Designing a nanobody against ribosomal protein bS16

The target is bS16, a protein of the small ribosomal subunit, from a Cloacimonadota bacterium. The site spans strand residues, an adjoining loop and nearby helical surface. The binder is a nanobody of 125 residues, with binding loops called CDR1, CDR2 and CDR3.

Target sequence: MIILRLKRGGRKKSPYYKVVAAEKDMKRDGRNVEELGFYHPCANPAAFQLKEDRVAYYLTNGATMSDTVKSLVKKAGIKLPS

Starting nanobody: QVQLVESGGGSVQAGGSLRLSCAASGRTSSIRSMAWFRQAPGKERENVAVINWNNGNTYYAESVKGRFTISRDNAKNTVYLQMNSLKPEDTAVYYCAASNLYFGGPGSEGGYDYWGQGTQVTVSS

Computed backbone of the complex, before any changes:
């Protein structure tokens, strides 16, 4: 089962998140199926980017989202599957 | 390779209105946000309005809230700034800017990769 979530990139004083598709129950491995974008919450202004077509692909195929990724998807105007 | 061309600047008396346009051309499919900045003589460039390209969400600097409206025409790849109730303090060179990033509000110019040459707006008392 695929989840779309944030994965922390960067080091101590430069927090930076990758938006990733990952296997939901593979916590220790940390392996990503695909990198889908990034999120800089501490930038001025806060900024993000998403690969909209790839995000839509995973959602159409049953992927879930963390709460933060769900918020970014809505801000990007990506249509959620019905 | 995105080119931005502003138009619509000019002189107006205080209390008047102007509408600025910014036409985008080139590889515009990568644009996710567009914004208007302004720079008065001796001042730093100020982000006055932002629009998210996909959903049309808008954000404004406090100094222009209620007076300025940013809008877009997707078919023409054009962004507008309607400026009402103009004040002498609004006198500046106005710049259109574009980014391939989504933003959650006005902020620094550093997130914008593409810029127009600017159009002068002068508000006389």
């Amino acid at each position: 089962m695929i989840i779309l979530r944030l994965k922390r990139g960067g080091r101590k004083k430069s927090p930076y998140y990758k938006v990733v598709a990952a296997e939901k129950d593979m916590k220790r491995d940390g392996r990503n199926v695909e990198e889908l974008g990034f999120y800089h919450p501490c930038a001025n202004p806060a900024a993000f980017q998403l690969k909209e077509d790839r995000v839509a692909y995973y959602l159409t195929n049953g992927a879930t989202m963390s709460d933060t990724v769900k918020s970014l998807v809505k801000k990007a105007g990506i249509k959620l599957p019905s | 390779q995105v080119q931005l061309v502003e138009s619509g600047g000019g002189s107006v008396q205080a209390g008047g209105s102007l509408r600025l346009s910014c036409a985008a051309s080139g590889r515009t499919s990568s644009i996710r946000s567009m914004a208007w900045f302004r720079q008065a003589p001796g001042k730093e460039r100020e982000n006055v309005a932002v629009i998210n390209w996909n959903n049309g969400n808008t954000y404004y600097a406090e100094s222009v809230k209620g007076r300025f409206t940013i809008s877009r025409d997707n078919a023409k790849n054009t962004v507008y700034l309607q400026m009402n109730s103009l004040k002498p303090e609004d006198t500046a060179v106005y710049y259109c800017a574009a980014s391939n990033l989504y933003f959650g509000g006005p902020g620094s110019e550093g997130g914008y990769d593409y810029w127009g040459q600017g159009t002068q707006v002068t508000v006389s008392s």

Residues are numbered sequentially along each chain, without an antibody numbering scheme. All structures and outcomes here are computed predictions about the interface, not measurements. Every mutation is in the binder, and each mutant is made from and compared with the working design, the best one so far.

Problem: What happens with R to P at position 32, in CDR1?

Solution: The mutation is predicted to impair binding. The arginine lies against the target's E52 and forms a salt bridge with it, whereas the mutant cannot be placed reliably. Proline has no charge and restricts the backbone, and either could account for the loss. The working design keeps R32.

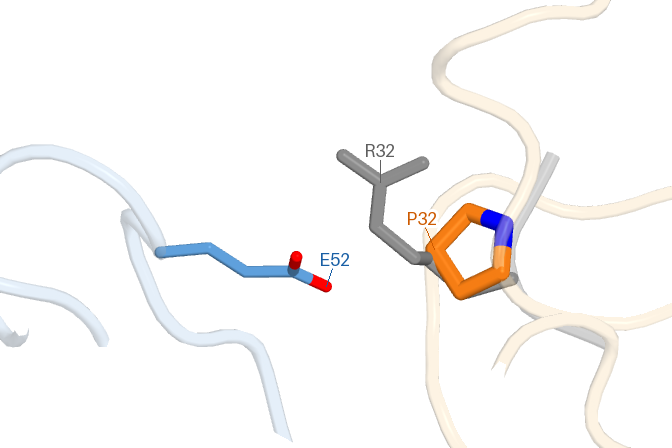
R to P at position 32 near the target's E52, with the old side chain gray, the new one orange and target residues blue. Dashes in these pictures mark polar contacts in a single prediction; the text follows the consensus of the predictions, so the two can differ.

Problem: How does G to R at position 107, in CDR3, fare?

Solution: The modelled interface deteriorates, so glycine stays. It only grazes the target's N44 and P45, and with arginine the binding arrangement becomes uncertain. The loop may need glycine's flexibility or lack room for a long side chain.

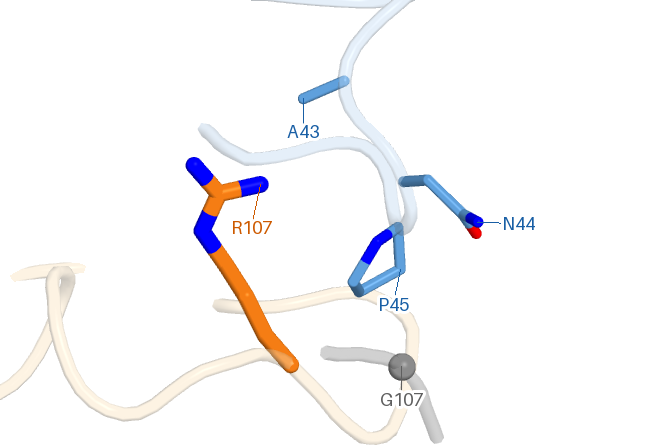
G to R at position 107, with the target's A43, N44 and P45.

Problem: What about G to L at position 104, also in CDR3?

Solution: This is predicted to improve binding greatly. Glycine makes only faint contact with the target's A46. Leucine rests against A46, F48 and K75, and its backbone hydrogen-bonds to that of A46. The binder's Y102 also gains a hydrogen bond to the target's A76 backbone. Leucine probably covers an unused nonpolar patch while steadying the loop. This mutant becomes the working design.

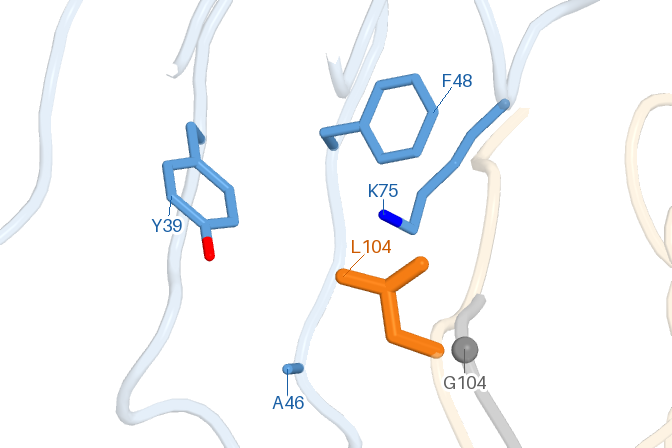
G to L at position 104, with the target's Y39, A46, F48 and K75.

Problem: What follows from N to G at position 55, in CDR2?

Solution: The modelled interface improves, and G55 is carried forward. Asparagine's hydrogen bond to the target's K75 backbone gives way to light contact with K75, A76 and G77. Elsewhere, the binder's S108 trades one hydrogen bond to the target's N44 for another, and Y102 loses packing against the target's E52. These contacts do not explain the gain, though glycine may let the loop relax.

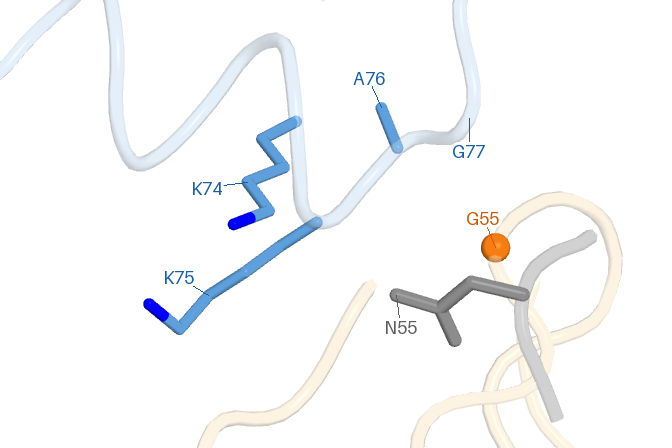
N to G at position 55, with the target's K74, K75, A76 and G77.

Problem: Does S to D at position 108, in CDR3, make a difference?

Solution: Predicted binding is about the same, and serine stays. Both residues lie against the target's N44 and hydrogen-bond to it through their own backbone, which may explain the tolerance. A new bond from the binder's N57 to the target's K75 backbone brings no clear benefit.

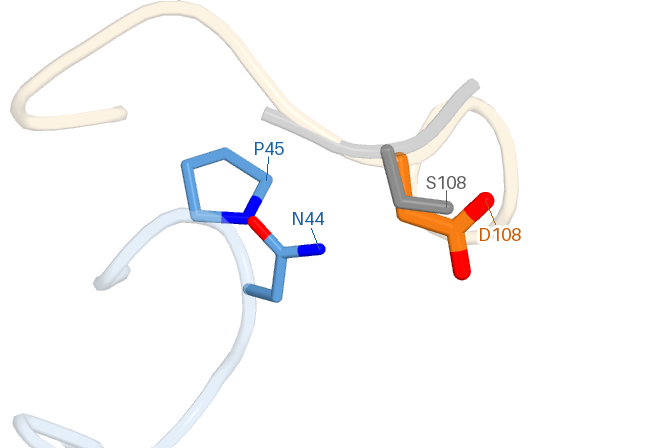
S to D at position 108, with the target's N44 and P45.

Problem: What comes of combining G to N at position 55, N to T at 100, L to F at 104 and Y to F at 112?

Solution: The modelled interface deteriorates sharply, and the mutant is dropped. N55 regains its bond to the target's K75 backbone, T100 adds one to the target's Q49, and F104 keeps leucine's contacts. Position 112 has no lasting contact either way, while the binder's S108 loses packing and switches its hydrogen bond at the target's N44. Undoing the glycine at 55 probably contributes, but the blame cannot be divided.

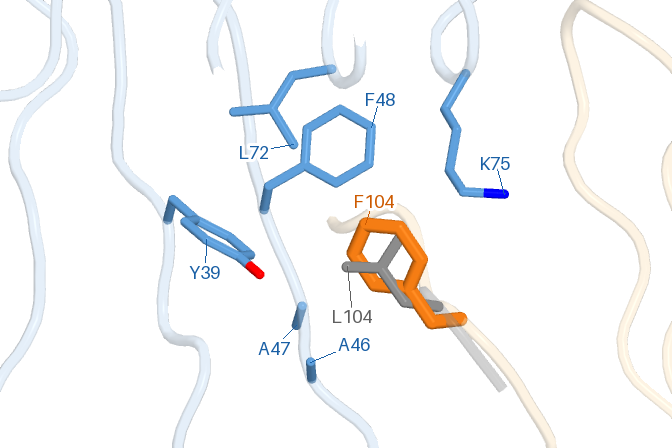
L to F at position 104, with the target's Y39, A46, A47, F48, L72 and K75.

Problem: What does N to Q at position 57, in CDR2, do?

Solution: The modelled interface is essentially as good as before, so asparagine stays. The longer glutamine turns a glancing contact with the target's K75 into real packing, and the binder's R32 settles against the target's E52. Neither seems to count for much.

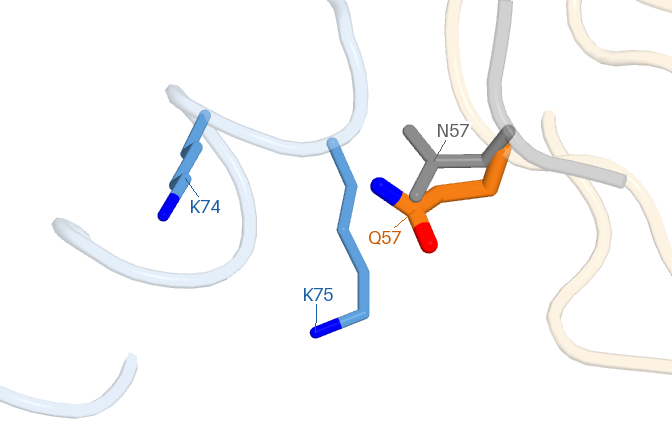
N to Q at position 57, with the target's K74 and K75.

Problem: How about N to L at position 100, in CDR3?

Solution: Predicted binding hardly changes, and N100 is kept. Both residues hydrogen-bond to the target's Q49 through their backbone, which likely explains why a nonpolar side chain can replace a polar one.

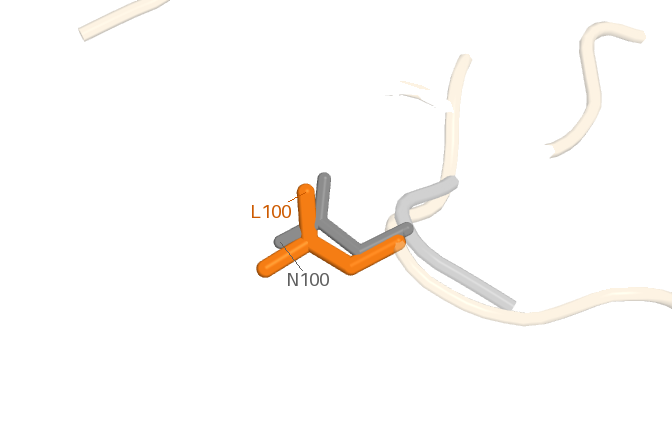
N to L at position 100, with no target residue close enough to be drawn.

Problem: What is the effect of Y to F at position 102, in CDR3?

Solution: Predicted binding holds level, and tyrosine stays. Phenylalanine keeps the backbone pairing with the target's F48 and the packing against F48 and A76. Lacking a hydroxyl, it leans on the target's E52 instead of hydrogen-bonding to it. The binder's N54 picks up a bond to that glutamate, while N100 loses its bond to the target's Q49. The hydroxyl appears dispensable.

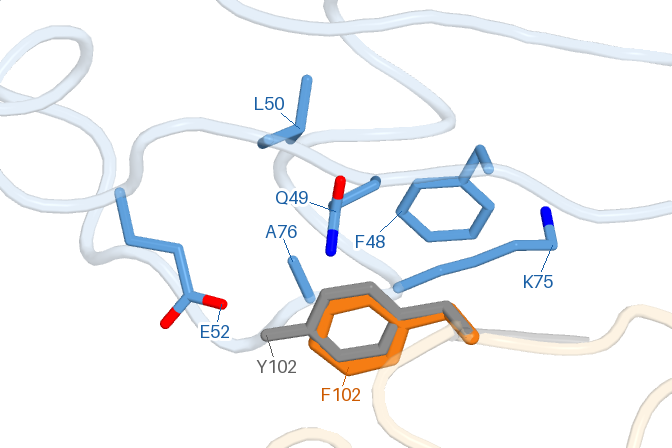
Y to F at position 102, with the target's F48, Q49, L50, E52, K75 and A76.

Problem: What happens with N to D at position 57?

Solution: The modelled interface neither improves nor deteriorates appreciably, and the working design stands. Aspartate forms a salt bridge with the target's K75, which asparagine only brushes. At the edge of an interface, such a pair may gain little over contact with water.

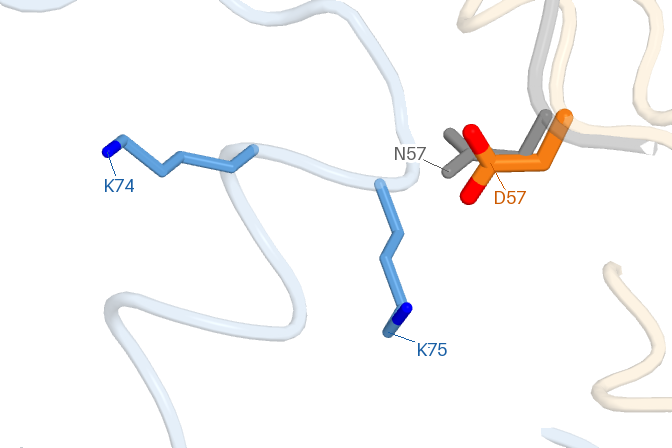
N to D at position 57, with the target's K74 and K75.

Problem: How does a mutant fare with G to T at position 55, N to Y at 57, Y to M at 102 and G to S at 107?

Solution: It is predicted to impair binding severely and is discarded. No trustworthy arrangement emerges, so new contacts cannot be read. Possible causes include losing the ring that lies against the target's F48 and A76, and replacing flexible glycines near the target's K75 and N44.

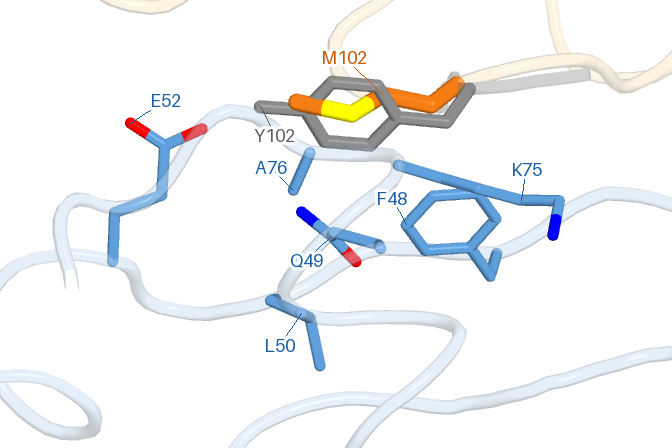
Y to M at position 102, with the target's F48, Q49, L50, E52, K75 and A76.

Problem: And with N to Y at position 52, N to Q at 57, S to D at 108 and G to P at 111?

Solution: The modelled interface improves, and all four mutations enter the working design. The binder's Y52 lies against the target's K75, which asparagine scarcely reached, while Q57 only skims it. D108 keeps serine's packing against the target's N44 without the hydrogen bond. P111 meets the target's P45, where glycine had no steady contact. The added rings plausibly extend nonpolar contact, and proline may stiffen CDR3, but this mutant cannot credit any one change.

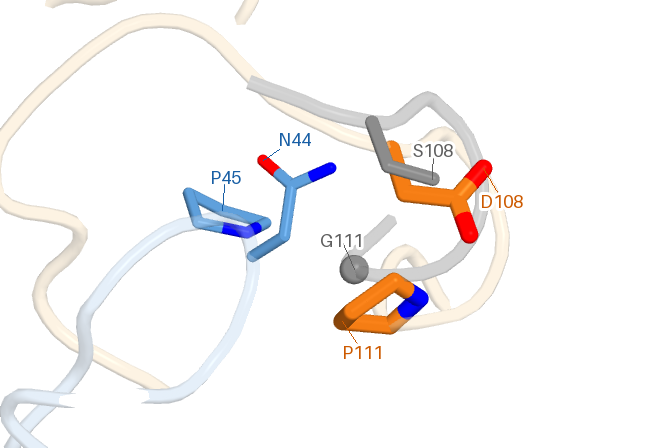
S to D at position 108 and G to P at 111, with the target's N44 and P45.

Problem: What does N to R at position 54, in CDR2, bring?

Solution: Predicted binding is much the same, so N54 remains. A hydrogen bond to the target's A76 backbone is exchanged for packing against the target's E52, without a salt bridge. The binder's L101 also loses packing against the target's A47 and Q49. Gains and losses may cancel.

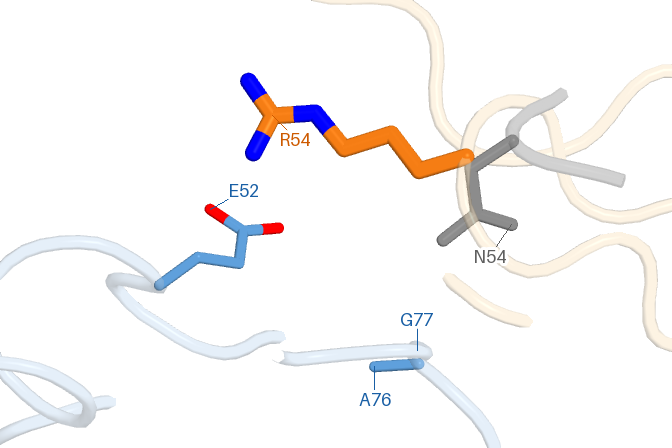
N to R at position 54, with the target's E52, A76 and G77.

Problem: What results from R to H at position 32, L to T at 101, Y to N at 102 and P to L at 106?

Solution: The modelled interface deteriorates greatly, and none is adopted. The mutant's position on the target is uncertain. It gives up the arginine paired with the target's E52, the leucine against F38, A47 and Q49, the ring against F48 and A76, and a proline near N44 and P45. Small polar residues probably cover this strand poorly, though no cause is isolated.

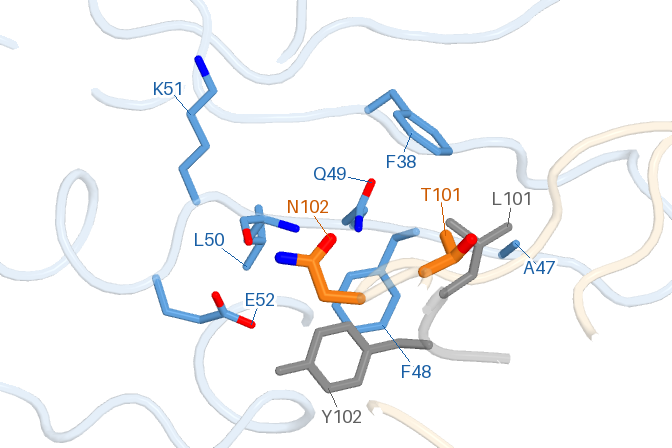
Y to N at position 102 and L to T at 101, laid onto the earlier design's pose, with the target's F38, A47, F48, Q49 and E52.

Problem: What about L to V at position 101, Y to L at 102, L to M at 104 and P to I at 106?

Solution: Together they are predicted to impair binding and are set aside. V101 no longer reaches the target's Q49, and L102 keeps its backbone pairing and packing but cannot hydrogen-bond to the target's E52. M104 adds contact with the target's Y39 and L72, while I106 remains as peripheral as proline. The binder's N54 and P111 lose their contacts with the target's A76 and P45. Shape seems to matter as well as hydrophobicity.

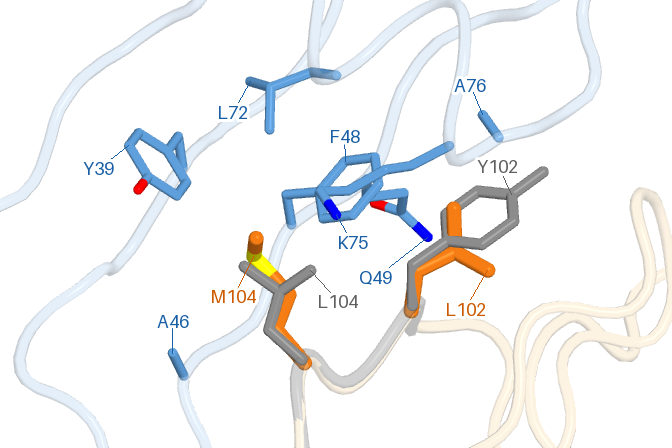
L to M at position 104 and Y to L at 102, with the target's Y39, A46, F48, Q49, L72, K75 and A76.

Problem: What follows from Y to N at position 52, N to T at 100, L to S at 101 and P to G at 111?

Solution: Predicted binding is heavily impaired, and the working design stands. The binder's positions 52 and 111 lose their hold on the target's K75 and P45, and position 101 loses its packing against F38, A47 and Q49. T100 and S101 add hydrogen bonds to the target's Q49, and Y102 gains packing against the target's E52, but these apparently cannot replace so much nonpolar contact.

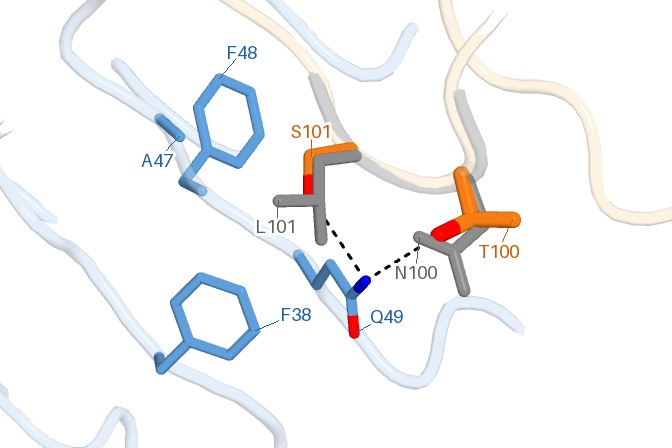
L to S at position 101 and N to T at 100, with the target's F38, A47, F48 and Q49.

Problem: Does N to Q at position 100 change anything?

Solution: Predicted binding stays about level, and asparagine is retained. As with leucine, the binder's backbone still hydrogen-bonds to the target's Q49, so the side chain seems to matter little.

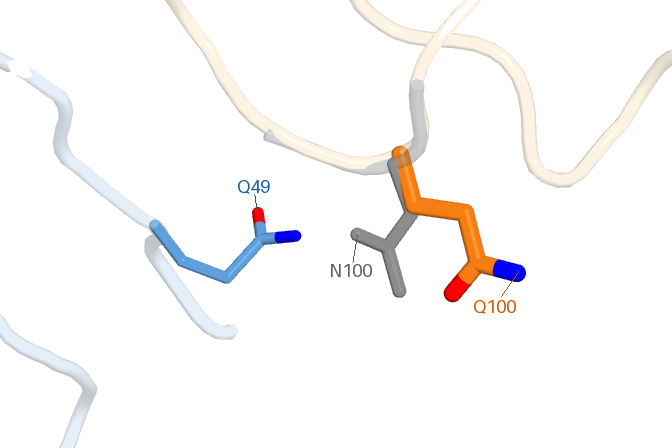
N to Q at position 100, with the target's Q49.

Problem: What happens with D to S at position 108?

Solution: The modelled interface deteriorates, so D108 stays. Serine only grazes the target's N44, and the binder's P111 loses contact with the target's P45. Since the opposite swap was neutral earlier, aspartate's value seems to depend on its surroundings, perhaps through supporting the loop once proline is present.

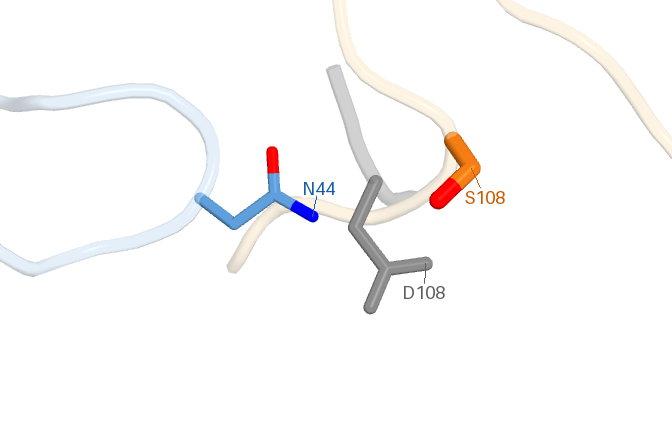
D to S at position 108, with the old binder laid onto the new pose and the target's N44 drawn.

Problem: How does a mutant fare with N to D at position 100, L to K at 101, Y to W at 102 and P to R at 111?

Solution: It is predicted to impair binding drastically and is not kept. No dependable placement is found. Charges replace the binder's L101 and P111, which covered largely nonpolar surface around the target's F38, A47 and P45, and tryptophan may crowd the target's F48. The individual effects are unknown.

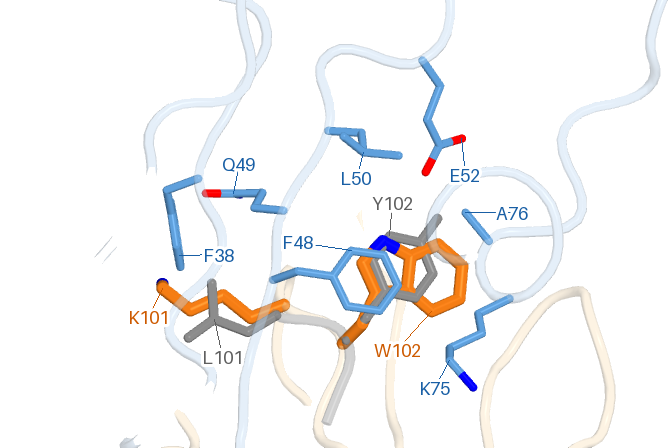
Y to W at position 102 and L to K at 101, with the target's F38, F48, Q49, L50, E52, K75 and A76.

The best design overall is the working design, carrying Y52, G55, Q57, L104, D108 and P111. Its interface is confidently modelled, and it is predicted to bind far better than the starting nanobody.

Final nanobody: QVQLVESGGGSVQAGGSLRLSCAASGRTSSIRSMAWFRQAPGKERENVAVIYWNGGQTYYAESVKGRFTISRDNAKNTVYLQMNSLKPEDTAVYYCAASNLYFLGPGDEGPYDYWGQGTQVTVSS

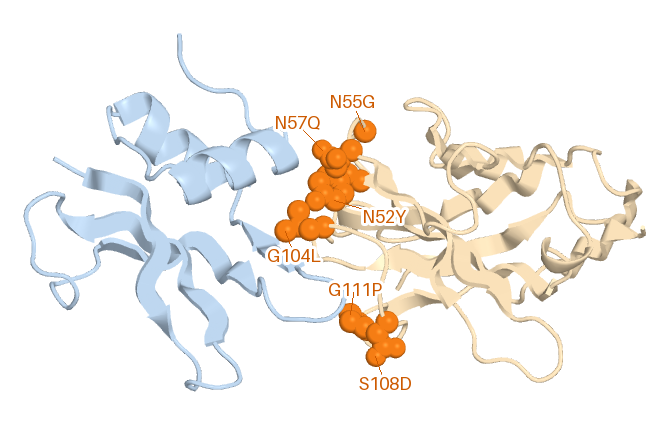
The whole final complex, with the target pale blue, the binder pale orange and side chains that differ from the start as orange spheres.

The predictions favor a CDR3 that pairs its backbone with the target's A46 and F48 and covers the surrounding surface with nonpolar side chains. In the binder, that means leucine at 101, tyrosine or phenylalanine at 102, F103 (never varied) against the target's P45 and A47, and above all leucine at 104. Around this core they favor arginine at 32 for the target's E52, glycine at 55, and the combination of tyrosine at 52, aspartate at 108 and proline at 111, facing the target's K75, N44 and P45. Binder positions 54, 57 and 100 tolerate the single substitutions tried.

The predictions argue against proline at 32 and arginine at 107 and, less directly, against polar or charged residues at 101 and loss of the ring at 102. Extra hydrogen bonds or salt bridges at the rim bring little predicted gain, so well-fitted nonpolar contact comes first.